# Side-chain changes in a nanobody modelled against ribosomal protein bL21

The starting design was a 121-residue nanobody (VHH) directed at large ribosomal subunit protein bL21 from the Terrabacteria group.

Target sequence: MAYAIIETGGKQLRVEPGRFYDVERLPIEPEGTIDLEQVLLVQTDSQVHVGQPYVSGAVVSGTVMEHRRGPKVIVYKMRPKKKTRRKKGHRQELTRIMINEIRLNGESLGG

Starting nanobody sequence: EVQLVESGGGLVQPGGSLRLSCAASGRALNAVAMGWFRQAPGKGRELVASIYRKGGKTYYPDSVEGRFTISRDNAKRMVYLQMNSLRAEDTAVYYCAAYVERGPKRYGEYWGQGTQVTVSS

Folding the sequences together gives this model.
Amino acid sequence: MAYAIIETGGKQLRVEPGRFYDVERLPIEPEGTIDLEQVLLVQTDSQVHVGQPYVSGAVVSGTVMEHRRGPKVIVYKMRPKKKTRRKKGHRQELTRIMINEIRLNGESLGG
Amino acid sequence: EVQLVESGGGLVQPGGSLRLSCAASGRALNAVAMGWFRQAPGKGRELVASIYRKGGKTYYPDSVEGRFTISRDNAKRMVYLQMNSLRAEDTAVYYCAAYVERGPKRYGEYWGQGTQVTVSS
């Protein structure tokens, strides 16, 4: 089974076709698909393709499922008074994407 | 081809303002959405503003809401980021991005080279 390591939001994410992942917010409406080309590594059954920094010709296709906010992270910006309503803490803005396939030079490696 | 060129970065004091520009050419003129991202030293790249071609709908994360405004001038083929009430934590390289249709509801992501914004007293 093929997998890839992509760079999104300055973080590395190991992805496989048919799974969903939360990434930094993208300005794509739900049901839209995006070709992610910042692919650091592609693993096939027989080979590893390592990018410098990106694997040339590699594309990870994903479908936007929804936009959401991540788990609450307490950021202590305690002003002498309270942070406004409820002091919600900081939540990362995220986009959930379903990974459709990984392609290398036009050839689908999974999905 | 898609080309994006940022400009307008520089040094500014806390509380100041700066306007970034992104010149779009080629297929970027047909982008369904454009956005500004920033990357501070040692940190990940994050979206700070986006604007959709249809309807002009905009989005801002809480960290910049009320301080940053994205706008588009289609006649000049420009997208702007007006940054007001700047703080030291806004220091970063700012990137323009375009999301260009490659097929029905299928998009590619394209980036400019970045422009440095430094907020320092």

All structures and effects on binding described here came from computer prediction, not from laboratory measurement. Residues are numbered sequentially along each chain, without an antibody numbering scheme.

The binder's CDR3 loop ran alongside a target strand, sharing backbone hydrogen bonds with Thr33 and Asp35 and forming salt bridges with Glu31, Asp35 and Glu37. Residues from all three CDRs gathered around the target's Pro27, while the framework reached target Gly9, Arg25 and Arg69. This design was the first lead, and each trial was made from, and compared with, the current lead.

Trial 1. Y99K replaced the binder's CDR3 residue Tyr99, which rested against target Pro27, Ile28 and Ile34. The variant ranked far worse. No reliable pose emerged, probably because a flexible, charged lysine was a poor substitute for an aromatic ring on this nonpolar patch.

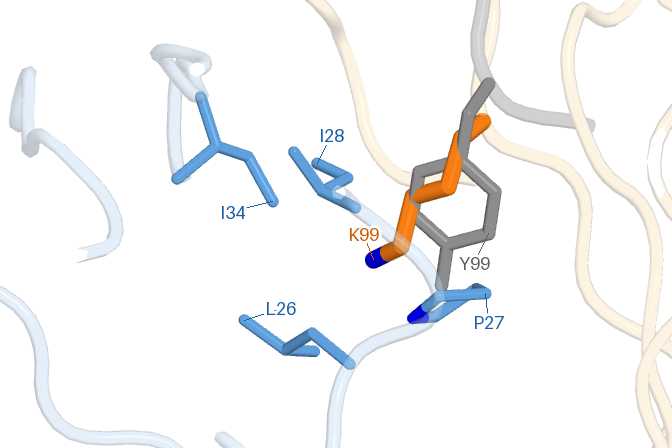
Y99K near target Leu26, Pro27, Ile28 and Ile34, with the old side chain in gray, the new one in orange and target residues in blue. Here and below, any dashes link polar atoms that lie close in one sampled model; the text goes by what most predictions agree on, which may be fewer bonds.

Trial 2. Y52G and Y107S were made together. Binder Tyr52, in CDR2, lay against target Pro27 and Glu29; Tyr107, in CDR3, covered Ile28 and hydrogen-bonded through its backbone to Thr33 and Asp35. The predicted effect was strongly negative. The nanobody could not be placed with confidence. Removing both rings presumably cost too much contact surface, though their separate shares were unknown.

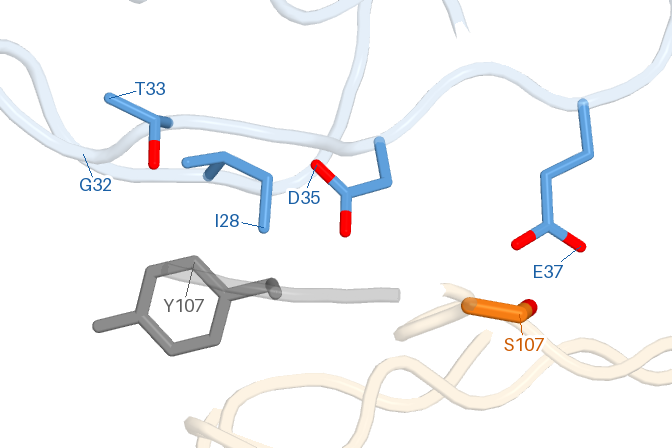
Y107S, laid onto the earlier design's pose, near target Ile28, Thr33 and Asp35.

Trial 3. S50T and Y59R altered the binder's CDR2, where Ser50 touched target Pro27, and Tyr59 lay against Arg25 and Glu93, hydrogen-bonding to the latter. The pair outperformed the current lead in silico and was carried forward. Thr50 only grazed Pro27. Arg59 formed a salt bridge with Glu93 and stayed against Arg25 despite their like charges, while binder Trp111 gained a hydrogen bond to target Gln38. The salt bridge was a plausible cause, but neither change was tested alone.

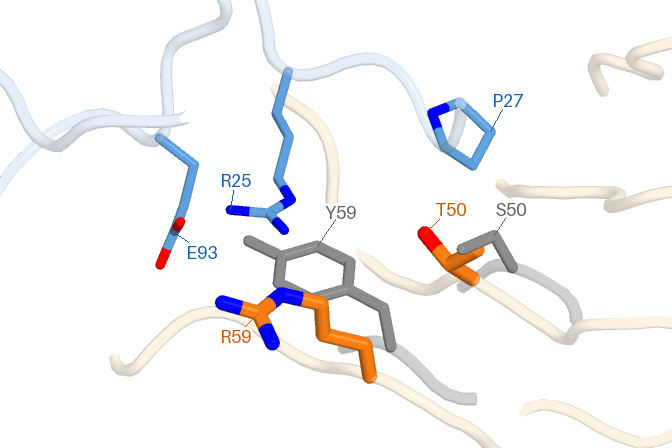
Y59R and S50T with target Arg25, Pro27 and Glu93.

Trial 4. Y99M exchanged binder Tyr99, now in contact with target Leu26, Pro27 and Ile34, for methionine. This was predicted to diminish binding greatly. The pose became uncertain, suggesting that nonpolar character was insufficient without the tyrosine's shape.

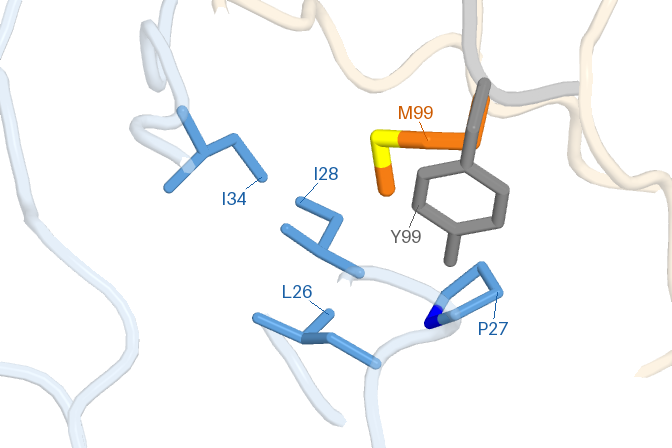
Y99M beside target Leu26, Pro27, Ile28 and Ile34.

Trial 5. Y99R put arginine in place of the same binder tyrosine, over target Leu26, Pro27 and Ile34. It underperformed by a wide margin in silico. Again there was no dependable pose. Arginine ends in a flat group, but its charge was probably costly to bury among hydrocarbon side chains.

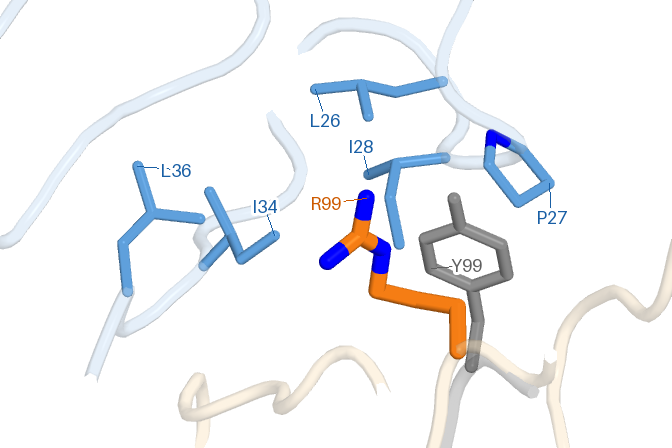
Y99R among target Leu26, Pro27, Ile28, Ile34 and Leu36.

Trial 6. Y99L and R106S replaced binder Tyr99, on that nonpolar patch, and Arg106, which formed a salt bridge with target Asp35. The combination ranked far below the current lead. Its placement was unresolved. Losing the ring could have been enough, judging by the earlier trials, although the missing charge may have contributed.

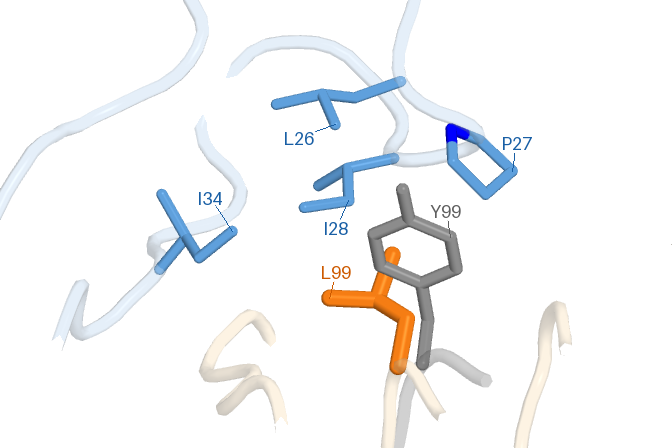
Y99L next to target Leu26, Pro27, Ile28 and Ile34.

Trial 7. Y99F removed only the hydroxyl of binder Tyr99, while R102N replaced Arg102, which lay against target Asp35 and formed salt bridges with it and Glu37. Predicted binding fell sharply. Phe99 kept Leu26 and Pro27 but lost Ile34, and Asn102 made no lasting contact. The ring apparently sufficed to keep a pose, but the loss could not be divided between the hydroxyl and the salt bridges.

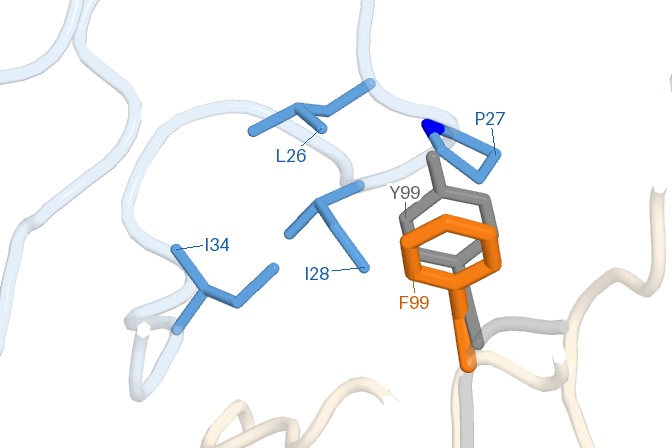
Y99F with target Leu26, Pro27, Ile28 and Ile34.

Trial 8. E109F changed the binder's CDR3 residue Glu109, which only brushed target Leu26, Ile34, Asp35 and Leu36. The predicted effect was negative. Phe109 settled against Gln38, and binder Lys105 moved into closer contact with Glu31. However, the Arg106 salt bridge to Asp35 and the Trp111 hydrogen bond to Gln38 disappeared, so the ring may have disturbed neighbouring polar contacts.

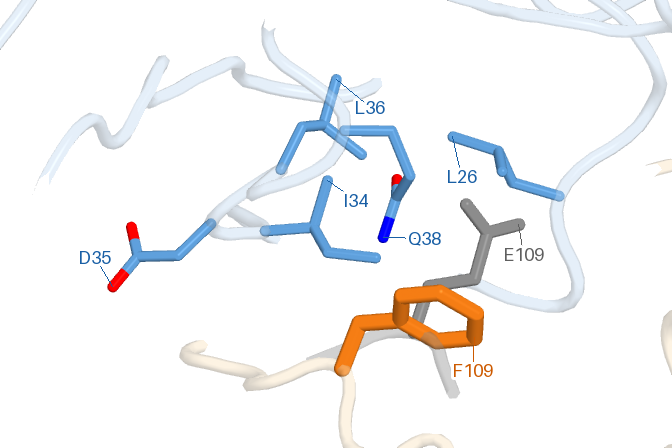
E109F near target Leu26, Ile34, Asp35, Leu36 and Gln38.

Trial 9. Y107S, this time alone, shortened the binder residue that covered target Ile28 and paired with the backbone of Thr33 and Asp35. The variant ranked far worse. Ser107 preserved the backbone hydrogen bonds but no longer reached Ile28. Strand pairing alone therefore seemed insufficient, and this change could account for much of the loss in trial 2.

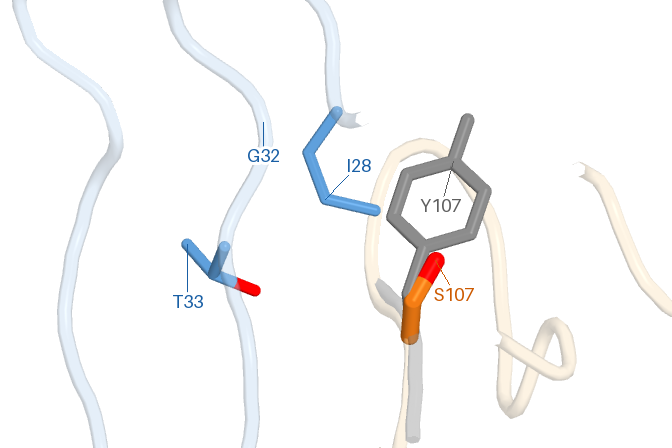
Y107S beside target Ile28, Gly32 and Thr33.

Trial 10. Y52L and Y107N replaced the binder tyrosines lying against target Pro27 and Ile28, respectively. Together they underperformed badly in silico. The pose shifted, and Leu52 scarcely reached Pro27. Asn107 retained the Ile28 contact and strand pairing, and added a hydrogen bond to the Thr33 backbone. These smaller side chains probably could not match the broad faces of the rings, though neither was isolated.

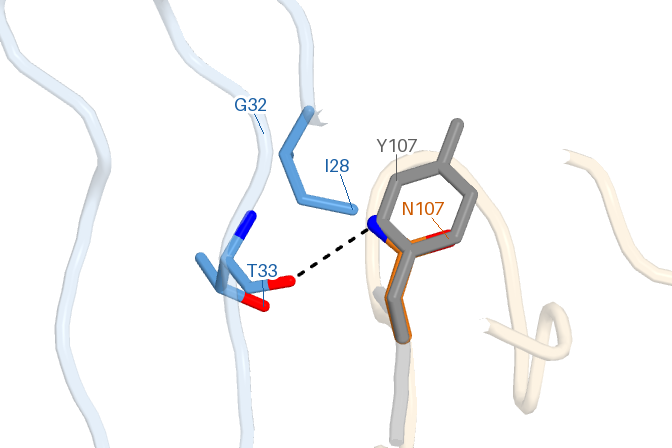
Y107N beside target Ile28, Gly32 and Thr33.

Trial 11. V32H changed the binder's CDR1 residue Val32, which had no consistent contact with the target. It was predicted to boost binding, and the variant became the current lead. His32 hydrogen-bonded to the backbone of target Pro27, and binder Glu109 now rested against Ile34. Histidine likely helped by offering a hydrogen-bond donor that valine's side chain lacks, without sacrificing an existing contact.

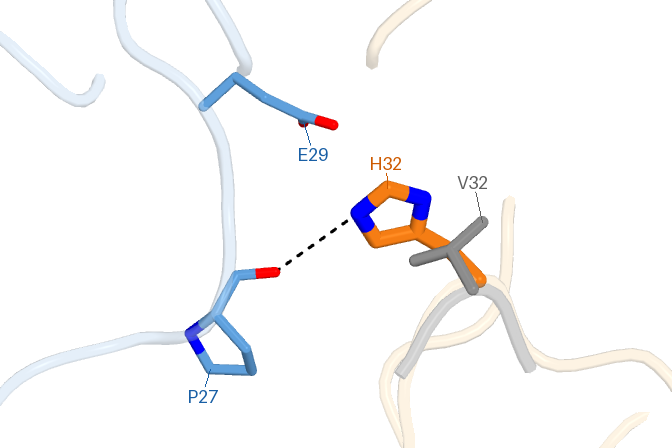
V32H near target Pro27 and Glu29.

Trial 12. A33H and K105Y were combined. Binder Ala33 sat against target Pro27, while Lys105 formed a salt bridge with Glu31 and hydrogen-bonded through its backbone to Thr33. The predicted effect was large and negative. His33 touched Pro27 and bonded to its backbone, and binder Leu47 also reached Pro27, but Tyr52 lost that proline and Tyr99 lost Leu26. Tyr105 kept only the backbone pairing with Thr33. Crowding around the proline, the lost salt bridge, or both may have been responsible.

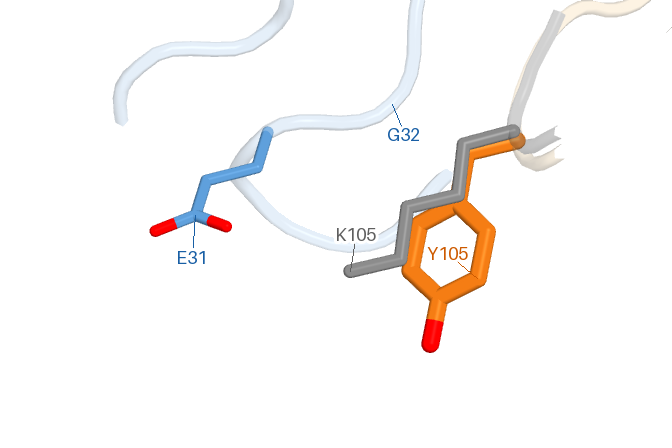
K105Y next to target Glu31 and Gly32.

Trial 13. Y107I and G108D replaced binder Tyr107, on target Ile28 and the adjoining strand, and Gly108, which lightly touched Asp35. The pair ranked much worse than the current lead. No trustworthy pose was found. Isoleucine may have filled the ring's space poorly, and Asp108 could have been repelled by Asp35, but these effects were not separated.

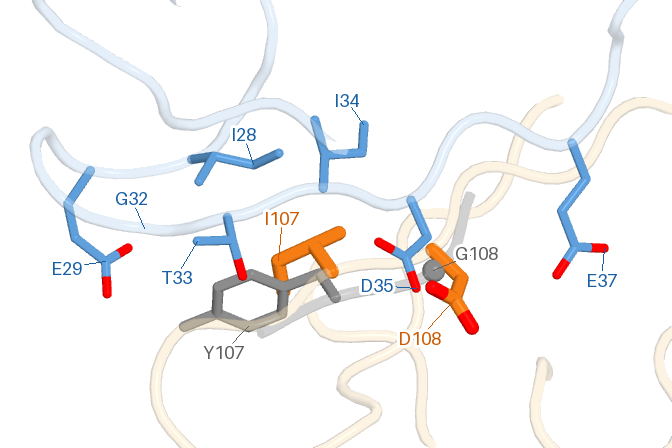
Y107I and G108D near target Ile28, Thr33, Ile34, Asp35 and Glu37.

Trial 14. R102Y substituted tyrosine for the binder arginine that formed salt bridges with target Asp35 and Glu37. The change was predicted to diminish binding. Tyr102, like Asn102 earlier, found no stable partner, and binder Leu47 lost contact with target Arg25. This acidic pair appeared to favor a long, positively charged side chain over a neutral one.

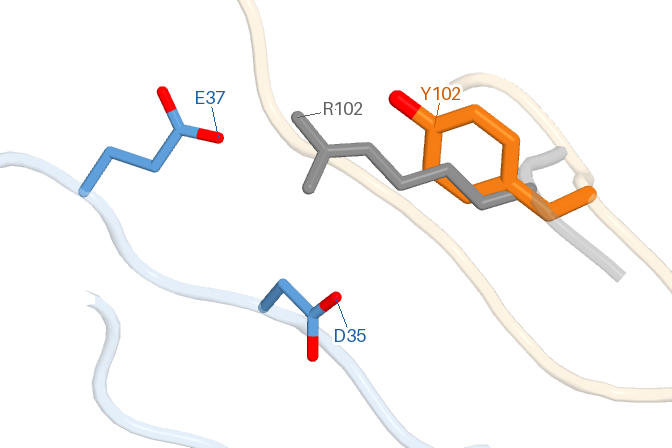
R102Y with target Asp35 and Glu37.

Trial 15. R106H and E109R changed binder Arg106, the salt-bridge partner of target Asp35, and Glu109, which rested against Ile34. The variant outperformed the current lead in silico and replaced it. His106 hydrogen-bonded to Thr33 and Asp35, and Arg109 to Gln38. Elsewhere in the binder, Trp111 settled against target Gln38, Arg45 exchanged its Gly9 contact for a backbone bond with Gly10, Leu47 lacked its Arg25 contact, and Tyr99 lost Leu26. The new hydrogen bonds, or removal of a negative charge near an acidic strand, may explain the gain; neither change could be credited individually.

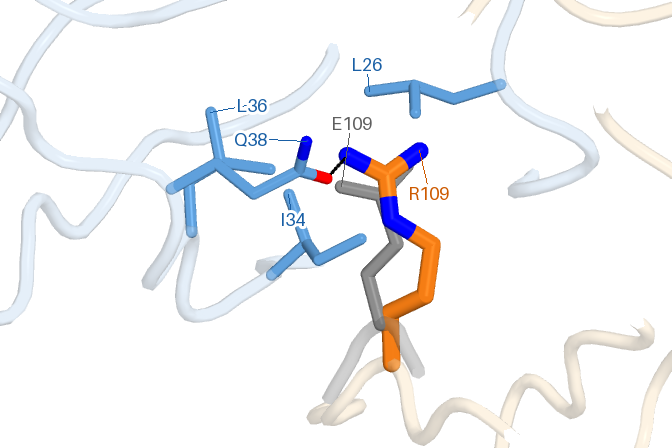
E109R near target Leu26, Ile34, Leu36 and Gln38.

Trial 16. R59D reversed the charge of binder Arg59, which lay against target Arg25 and formed a salt bridge with Glu93. This design ranked worse. Asp59 engaged neither residue. In the framework, Arg45 returned from target Gly10 to Gly9, and Leu47 left Glu24 for Arg25. Aspartate was probably too short to span the site as tyrosine and arginine had, and its charge was unsuited to Glu93.

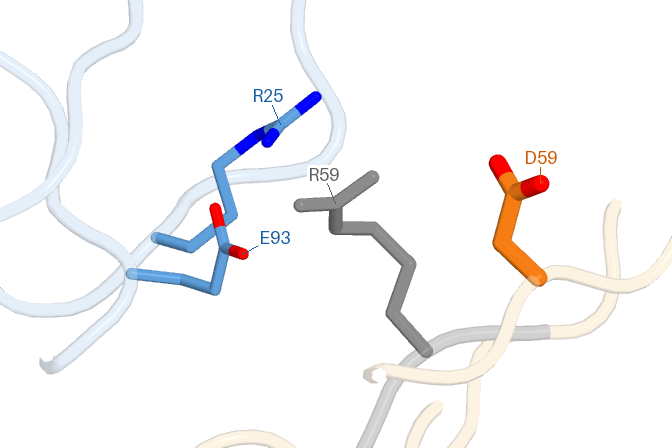
R59D with target Arg25 and Glu93.

Trial 17. Y107K introduced lysine where binder Tyr107 covered target Ile28 and paired with Thr33 and Asp35. The variant underperformed severely in silico. It had no well-defined pose. Despite the acidic residues nearby, this position seemed to need the tyrosine's broad surface more than a positive charge.

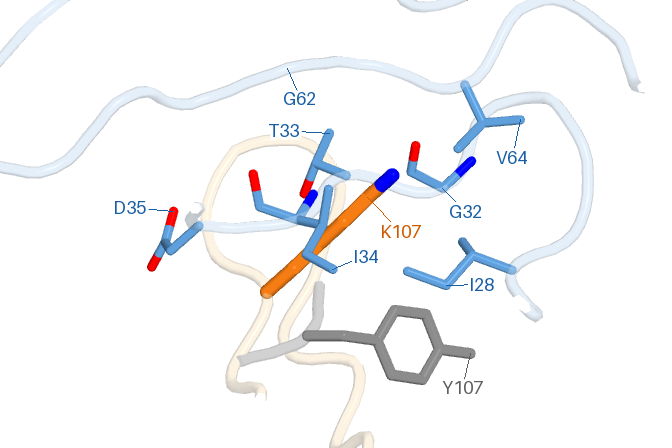
Y107K, laid onto the earlier design's pose, near target Ile28, Thr33, Ile34 and Asp35.

The best design was that of trial 15, carrying V32H, S50T, Y59R, R106H and E109R. It ranked far better than the starting design, and its interface was predicted with confidence.

Final nanobody sequence: EVQLVESGGGLVQPGGSLRLSCAASGRALNAHAMGWFRQAPGKGRELVATIYRKGGKTRYPDSVEGRFTISRDNAKRMVYLQMNSLRAEDTAVYYCAAYVERGPKHYGRYWGQGTQVTVSS

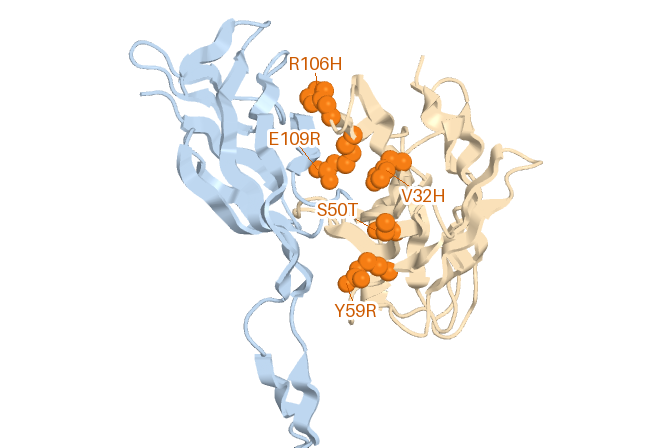
The final complex, with the target in pale blue, the binder in pale orange and the side chains that differ from the start as orange spheres.

Overall, the predictions favored a binder that covered the target's nonpolar Pro27, Ile28 and Ile34 with tyrosines and paired its CDR3 backbone with Thr33 and Asp35. Binder Tyr99 and Tyr107 were central, since every variant replacing either ranked far worse. Tyr52 and the small Ala33 also looked worth keeping beside Pro27, although they were only changed alongside other residues.

Around this core, the predictions favored long basic side chains facing the target's acids: binder Arg102 at Asp35 and Glu37, Arg59 at Glu93 and, less certainly, Lys105 at Glu31. Hydrogen-bonding side chains suited the edges, with His32 at the Pro27 backbone and, as a pair, His106 at Thr33 and Asp35 and Arg109 at Gln38. The predictions argued against charged or smaller replacements for the central tyrosines, and against aspartate at binder position 59, tyrosine at 102 and phenylalanine at 109.